Biochemist: A helix on the target, an ASCH domain-containing protein from Alphaproteobacteria, presents a tyrosine to our nanobody's CDR1 and CDR3.

The target is MRMGYTGWALPEEERARLLTLVPARYERLIAHHVTREYNVPEGHPLPAATAGDVVGVVDDGEGVQALIVEIDGTTDRPDGSTNHITWSLGPGRQPVESNSVIAGYGWRPVEPVTIRLEPRFFPL

The starting nanobody is QVQLQESGGGLVQAGGSLRLSCAASGSISGPNIMGWYRQAPGKEREFVATITSKGITEYADSVKGRFTISRDNAKNTVYLQMNSLKPEDTAVYYCAVRLRLPGPAPRFRSYWGQGTQVTVSS

Computed backbone of the complex, before any changes:
Amino acid sequence: MRMGYTGWALPEEERARLLTLVPARYERLIAHHVTREYNVPEGHPLPAATAGDVVGVVDDGEGVQALIVEIDGTTDRPDGSTNHITWSLGPGRQPVESNSVIAGYGWRPVEPVTIRLEPRFFPL
Amino acid sequence: QVQLQESGGGLVQAGGSLRLSCAASGSISGPNIMGWYRQAPGKEREFVATITSKGITEYADSVKGRFTISRDNAKNTVYLQMNSLKPEDTAVYYCAVRLRLPGPAPRFRSYWGQGTQVTVSS
Repeated sequence: MRMGYTGWALPEEERARLLTLVPARYERLIAHHVTREYNVPEGHPLPAATAGDVVGVVDDGEGVQALIVEIDGTTDRPDGSTNHITWSLGPGRQPVESNSVIAGYGWRPVEPVTIRLEPRFFPL
Repeated sequence: QVQLQESGGGLVQAGGSLRLSCAASGSISGPNIMGWYRQAPGKEREFVATITSKGITEYADSVKGRFTISRDNAKNTVYLQMNSLKPEDTAVYYCAVRLRLPGPAPRFRSYWGQGTQVTVSS
């Protein structure tokens, strides 16, 4: 049984548009997806939503930049963490650190930007 | 100013355990993130684990299930319990503290320890 995570891919057209609005601050561009549920078997139900709103930004000033996304009226994932897109990373940083940065510092509200999102299973 | 002092490194056989500690001196107030990073010879420093002042943790995939980060806010100390150690865990382990500076605009300051060597023999 293959394990992975469910969530949403950020479509290329939306990614390009968002990058003009929120430029990458660090040299590793990620801007790839929103995770919903981690460590689930392949075949786990995909989320139904196909859109969300970017409602916030965070940048820890030392290599982690992320966008906060509201989906189905909430920024909360089922486990109580926050829906987000890891945007860009500096050296030695990993995408999972966005969770700590958001939880540790919070995030800054921005004027909402609606984006399309594609439900998907990502294998580990 | 914040100064970090790591301890607990050493030589251990594969499958063994070590507990790292990092005590921060100086003023730590407001939101902060403490963590551990490591650097093996010839490689870039890499993320291992972080813990927020409210206790939220994150781990690199390579250590998840084997390492546990914790902190004692009263002592300004972060710990890394490393179990089931493998030779690929051999590295210098660095403690870091990232502080959000007071003020209306978000500004941040990072402090790093000098590192402690962990060597895992096969």

Structural biologist: That is Tyr105, numbering each chain sequentially. Every structure and outcome here is a computed prediction, with nothing measured. Edited residues are always the nanobody's, and the partners I name are the target's.

Biochemist: Taking the start as the baseline, what about Arg98→Ala with Phe108→Lys?

Structural biologist: In CDR3, Arg98 forms a salt bridge with Glu62 and a backbone hydrogen bond with Tyr105, though it lies near the like-charged Arg93. Phe108 rests against Asp60 and Tyr105. The design underperforms in silico, with no reliable pose. Losing either the charge pair or the aromatic packing could be responsible.

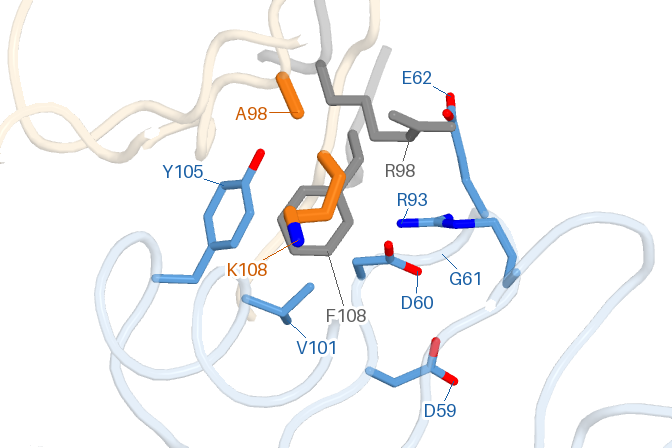
Arg98→Ala and Phe108→Lys near target Asp60, Glu62 and Tyr105, with old side chains gray, new ones orange and target residues blue. Throughout, dashed lines are the polar contacts of just the one model drawn; the text goes by what most predictions agree on, which may be fewer bonds.

Biochemist: And Arg98→Met alone?

Structural biologist: Replacing Glu62's partner is predicted to diminish binding, and the placement becomes uncertain. Methionine is long but neutral, so length apparently isn't enough.

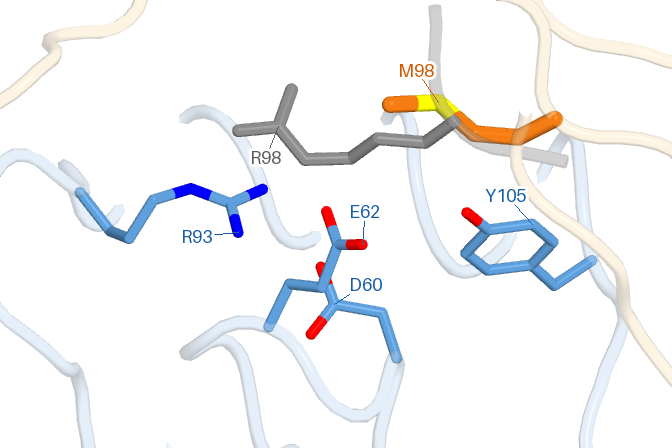
Arg98→Met beside target Glu62 and Arg93.

Biochemist: Ile33→Ser with Ile56→Leu?

Structural biologist: Ile33, in CDR1, lies against Ser100, Val101 and Tyr105, while Ile56, in CDR2, meets Ala103. The modelled interface deteriorates, leaving no trustworthy pose. Small, polar serine may cover the helix poorly, but the leucine could also contribute.

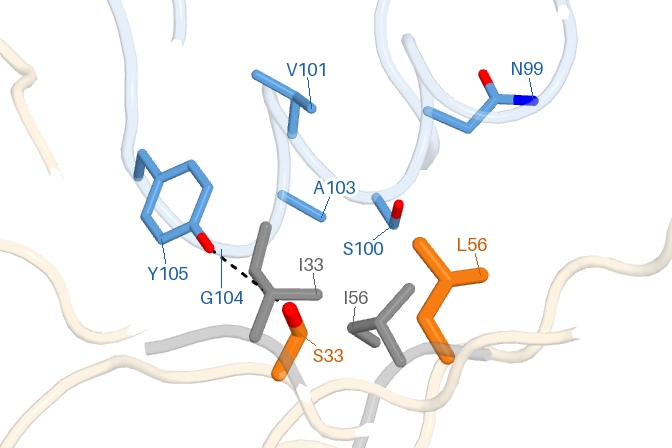
Ile33→Ser and Ile56→Leu along target Ser100, Val101, Ala103 and Tyr105.

Biochemist: How does Glu58→Leu with Leu99→Val fare?

Structural biologist: CDR2's Glu58 touches Val96, Asn99 and Ser100, hydrogen-bonding to the asparagine. CDR3's Leu99 only grazes Tyr105. This pair underperforms in silico. Without a dependable pose, I can't assign the cost to either edit.

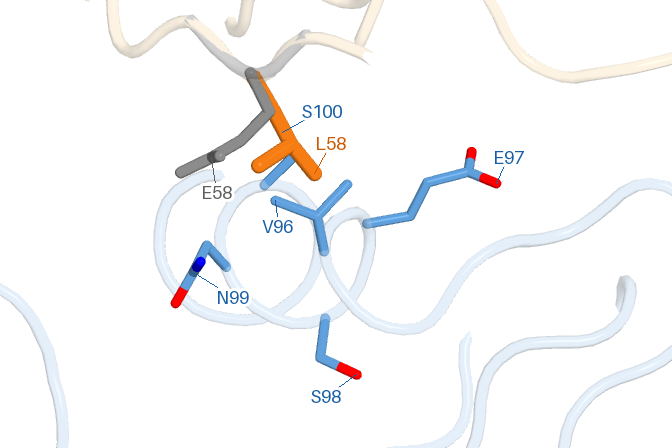
Glu58→Leu, overlaid on the earlier design's pose, near target Val96, Asn99 and Ser100.

Biochemist: Pro31→Phe with Phe108→Leu?

Structural biologist: Pro31, in CDR1, and Phe108 both contact Tyr105. The edits are predicted to diminish binding, and no clear pose emerges. Giving up proline's rigidity might loosen the loop.

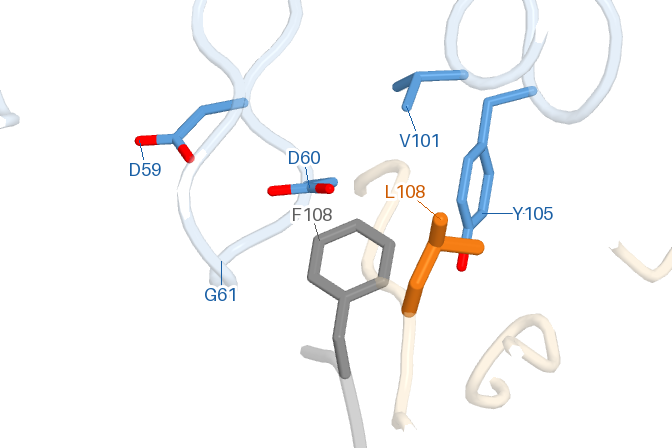
Phe108→Leu near target Asp60 and Tyr105.

Biochemist: What does Arg98→Ala do by itself?

Structural biologist: It removes the side chain that reaches Glu62. The modelled interface deteriorates and the docking is unresolved, so this edit is costly even with Phe108 intact, probably through the lost salt bridge.

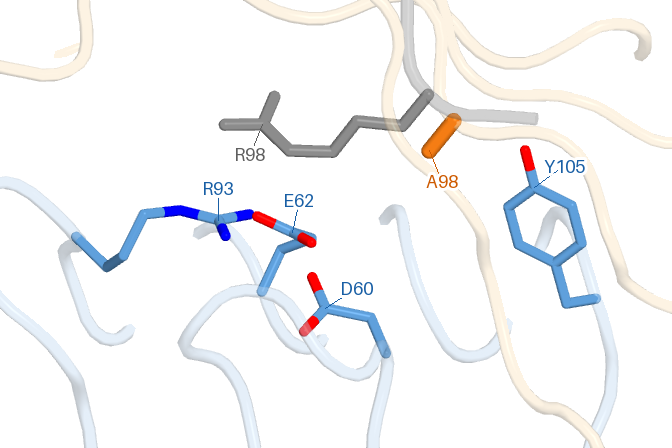
Arg98→Ala near target Glu62 and Arg93.

Biochemist: Ile33→Tyr with Arg98→Gln?

Structural biologist: That alters both the packing on the helix and the pairing with Glu62. The design underperforms in silico and has no convincing pose. Glutamine's lack of charge could explain this alone, so we learn little about the tyrosine.

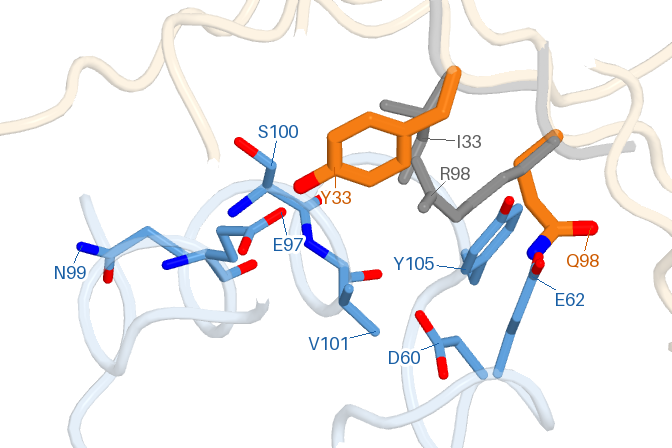
Ile33→Tyr and Arg98→Gln, overlaid on the earlier design's pose, near target Glu62, Ser100 and Tyr105.

Biochemist: Thr52→Gly with Leu99→Phe?

Structural biologist: CDR2's Thr52 sits against Ser100, Ala103 and Gly104, and Leu99 brushes Tyr105. Predicted binding diminishes, with the placement in doubt. Glycine may leave a gap, or phenylalanine may crowd CDR3.

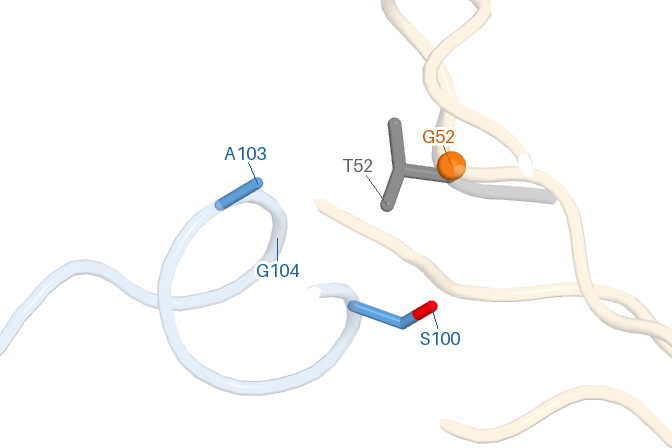
Thr52→Gly beside target Ser100, Ala103 and Gly104.

Biochemist: Pro31→Met with Phe108→Leu?

Structural biologist: Both old rings lean on Tyr105. The modelled interface deteriorates, again without a firm pose. Since this and the Pro31→Phe design share Leu108, the two positions can't be disentangled.

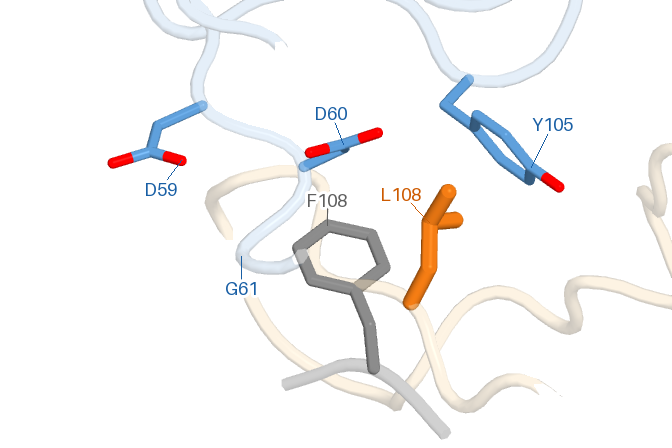
Phe108→Leu beside target Asp60 and Tyr105.

Biochemist: What about Arg98→Lys, which keeps the charge?

Structural biologist: The salt bridge to Glu62 is at stake. Lysine underperforms in silico, yielding no reliable pose. I infer that arginine's reach and broad guanidinium group matter as well as its charge.

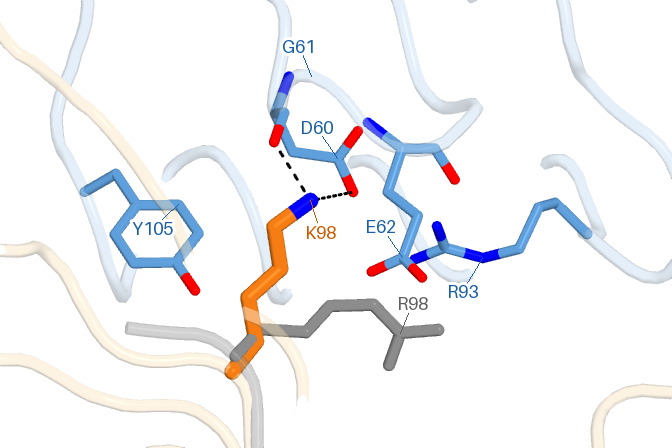
Arg98→Lys near target Glu62, Arg93 and Tyr105.

Biochemist: Pro31→Glu?

Structural biologist: The proline lies against Tyr105. This single edit is predicted to diminish binding, and the pose is uncertain. A flexible, charged residue probably substitutes poorly for a rigid, nonpolar ring there.

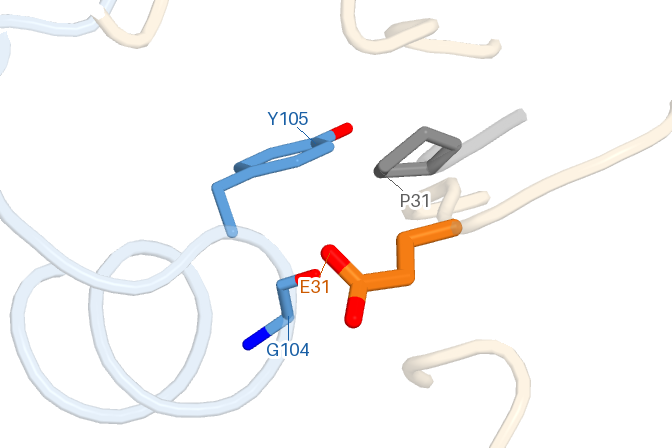
Pro31→Glu beside target Gly104 and Tyr105.

Biochemist: Arg100→Lys?

Structural biologist: This CDR3 arginine also leans on Tyr105. The design outperforms the baseline in silico and replaces it. Lysine touches the same tyrosine, so the contacts don't explain the gain.

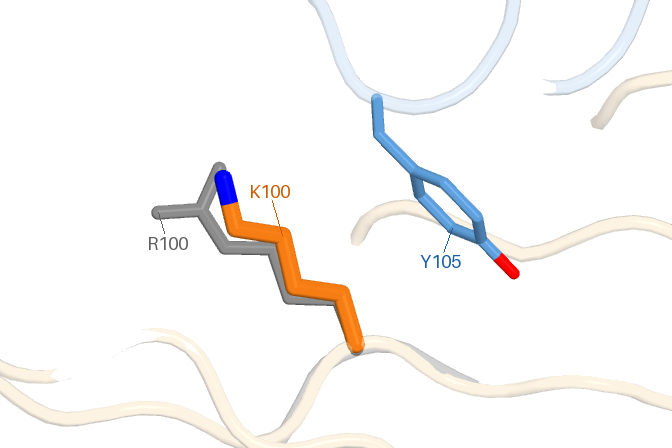
Arg100→Lys against target Tyr105.

Biochemist: From there, Glu58→Lys with Ser110→Arg?

Structural biologist: In this baseline Glu58 rests on Asn99, and CDR3's Ser110 hydrogen-bonds to Glu62. The modelled interface deteriorates sharply, with no credible pose. A bulky arginine might disrupt the bonding around Glu62, or lysine might suit the helix poorly.

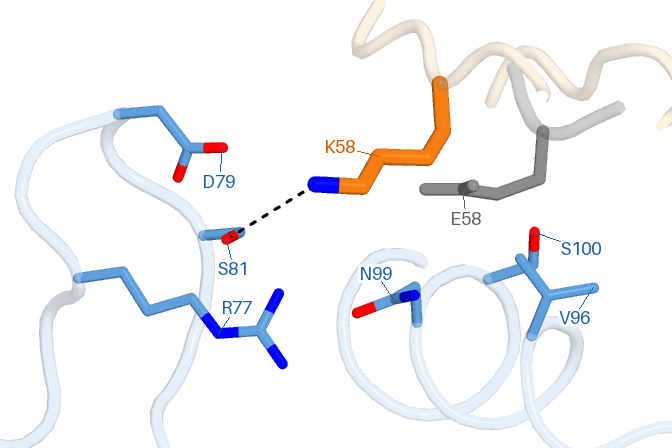
Glu58→Lys near target Val96, Asn99 and Ser100.

Biochemist: Pro31→Trp with Lys100→Met?

Structural biologist: Both old side chains contact Tyr105. The pair is predicted to diminish binding greatly, and the docking is unsettled. That fits a preference for proline, although losing lysine's charge may matter too.

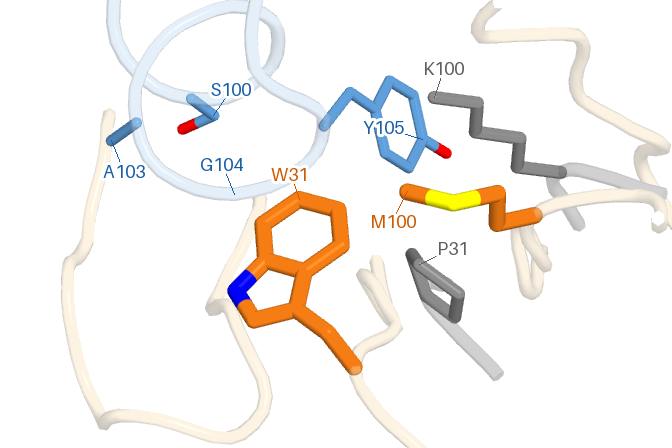
Pro31→Trp and Lys100→Met around target Gly104 and Tyr105.

Biochemist: Ile33→Leu with Glu58→Val?

Structural biologist: Ile33 currently covers Ser100, Val101, Gly104 and Tyr105, and Glu58 meets Asn99. The modelled interface improves greatly, making this the baseline. Leu33 loses Val101 but keeps the rest. Val58 touches Val96, Asn99 and Ser100, and the nanobody's Thr50 gains packing on Ser100. Compact, nonpolar valine may fit the helix better than longer side chains, but neither edit is isolated.

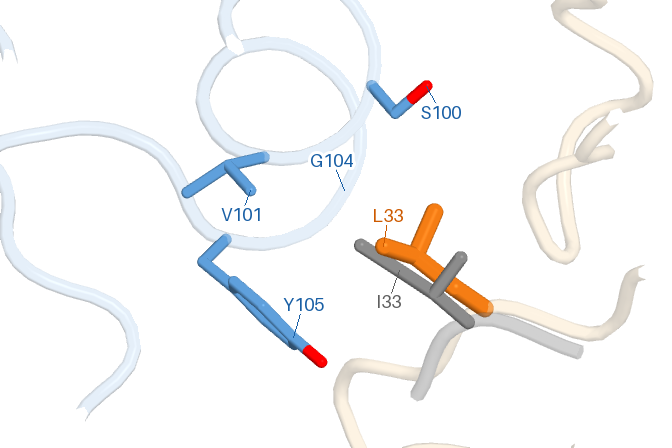
Ile33→Leu against target Ser100, Gly104 and Tyr105.

Biochemist: Val58→Glu with Lys100→Arg?

Structural biologist: Val58 spans Val96, Asn99 and Ser100, while Lys100 lies on Tyr105. Restoring the starting residues underperforms badly in silico and leaves no secure pose. So Leu33 alone doesn't sustain the gain, which seems to need Val58, Lys100 or both.

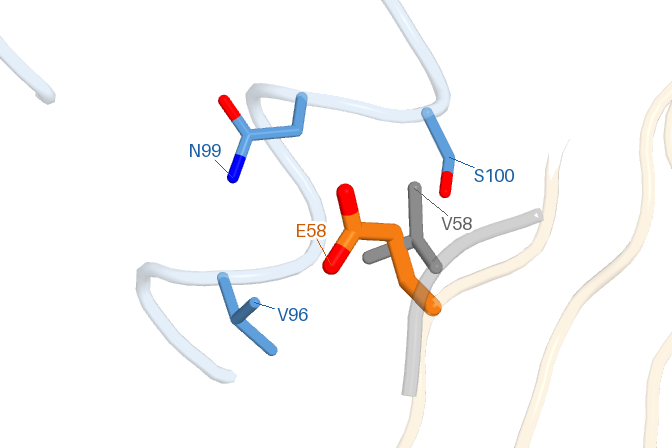
Val58→Glu near target Val96, Asn99 and Ser100.

Biochemist: Leu33→Tyr with Phe108→Ile?

Structural biologist: Leu33 touches Ser100, Gly104 and Tyr105, and Phe108 now touches Asp59, Asp60 and Tyr105. The edits are predicted to boost binding, and both are kept. Tyr33 contacts Ser100 and Tyr105, and Ile108 contacts Asp60 and Tyr105. In the nanobody's framework, Phe47 trades packing on Gln94 for a backbone hydrogen bond, and Asp61 gains packing on Tyr38. Its Thr52 loses Gly104, and its Val58 loses Val96. The nanobody may settle differently, though neither edit can take sole credit. Tyr33's earlier setback plausibly came from the accompanying Arg98→Gln.

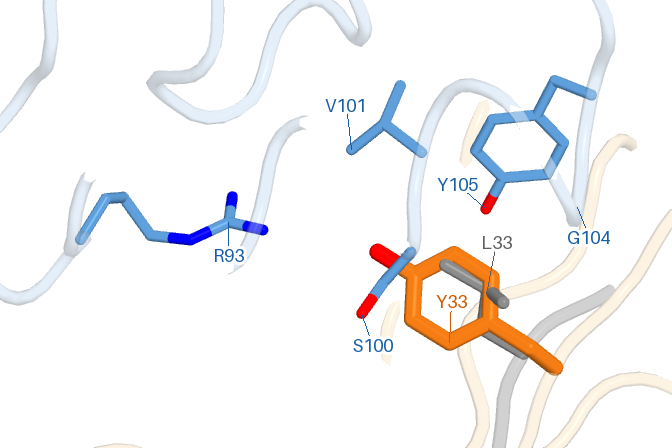
Leu33→Tyr near target Ser100, Val101 and Tyr105.

Biochemist: Which design comes out best?

Structural biologist: That last one, carrying Ile33→Tyr, Glu58→Val, Arg100→Lys and Phe108→Ile. It far outperforms the start in silico, with a confidently predicted interface.

Its sequence is QVQLQESGGGLVQAGGSLRLSCAASGSISGPNYMGWYRQAPGKEREFVATITSKGITVYADSVKGRFTISRDNAKNTVYLQMNSLKPEDTAVYYCAVRLKLPGPAPRIRSYWGQGTQVTVSS

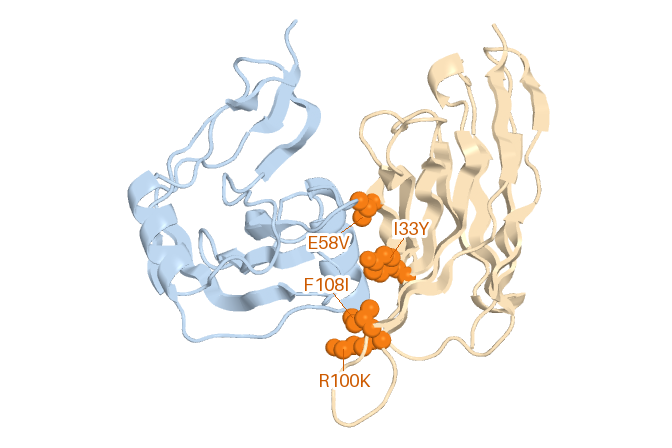
The final complex, with the target pale blue, the nanobody pale orange and side chains that differ from the start as orange spheres.

Biochemist: What does this target want from a binder?

Structural biologist: The predictions favor surrounding the target's Tyr105 with rigid Pro31, Lys100 and sizeable packing residues, here Tyr33 and Ile108. They favor Arg98 and small, polar Ser110 facing the target's Glu62, and compact Val58 against its Asn99 and Ser100. The nanobody's Tyr37 and Thr50 hydrogen-bond to Glu97 and Ser100, though neither is varied, and its Thr52 and Ile56 cover Ala103. The clearest things to avoid are replacing Arg98, even with lysine, and putting glutamate at position 31. Other replacements of Pro31, serine at 33 and long charged side chains at 58 also look unfavorable, but that evidence comes from paired edits.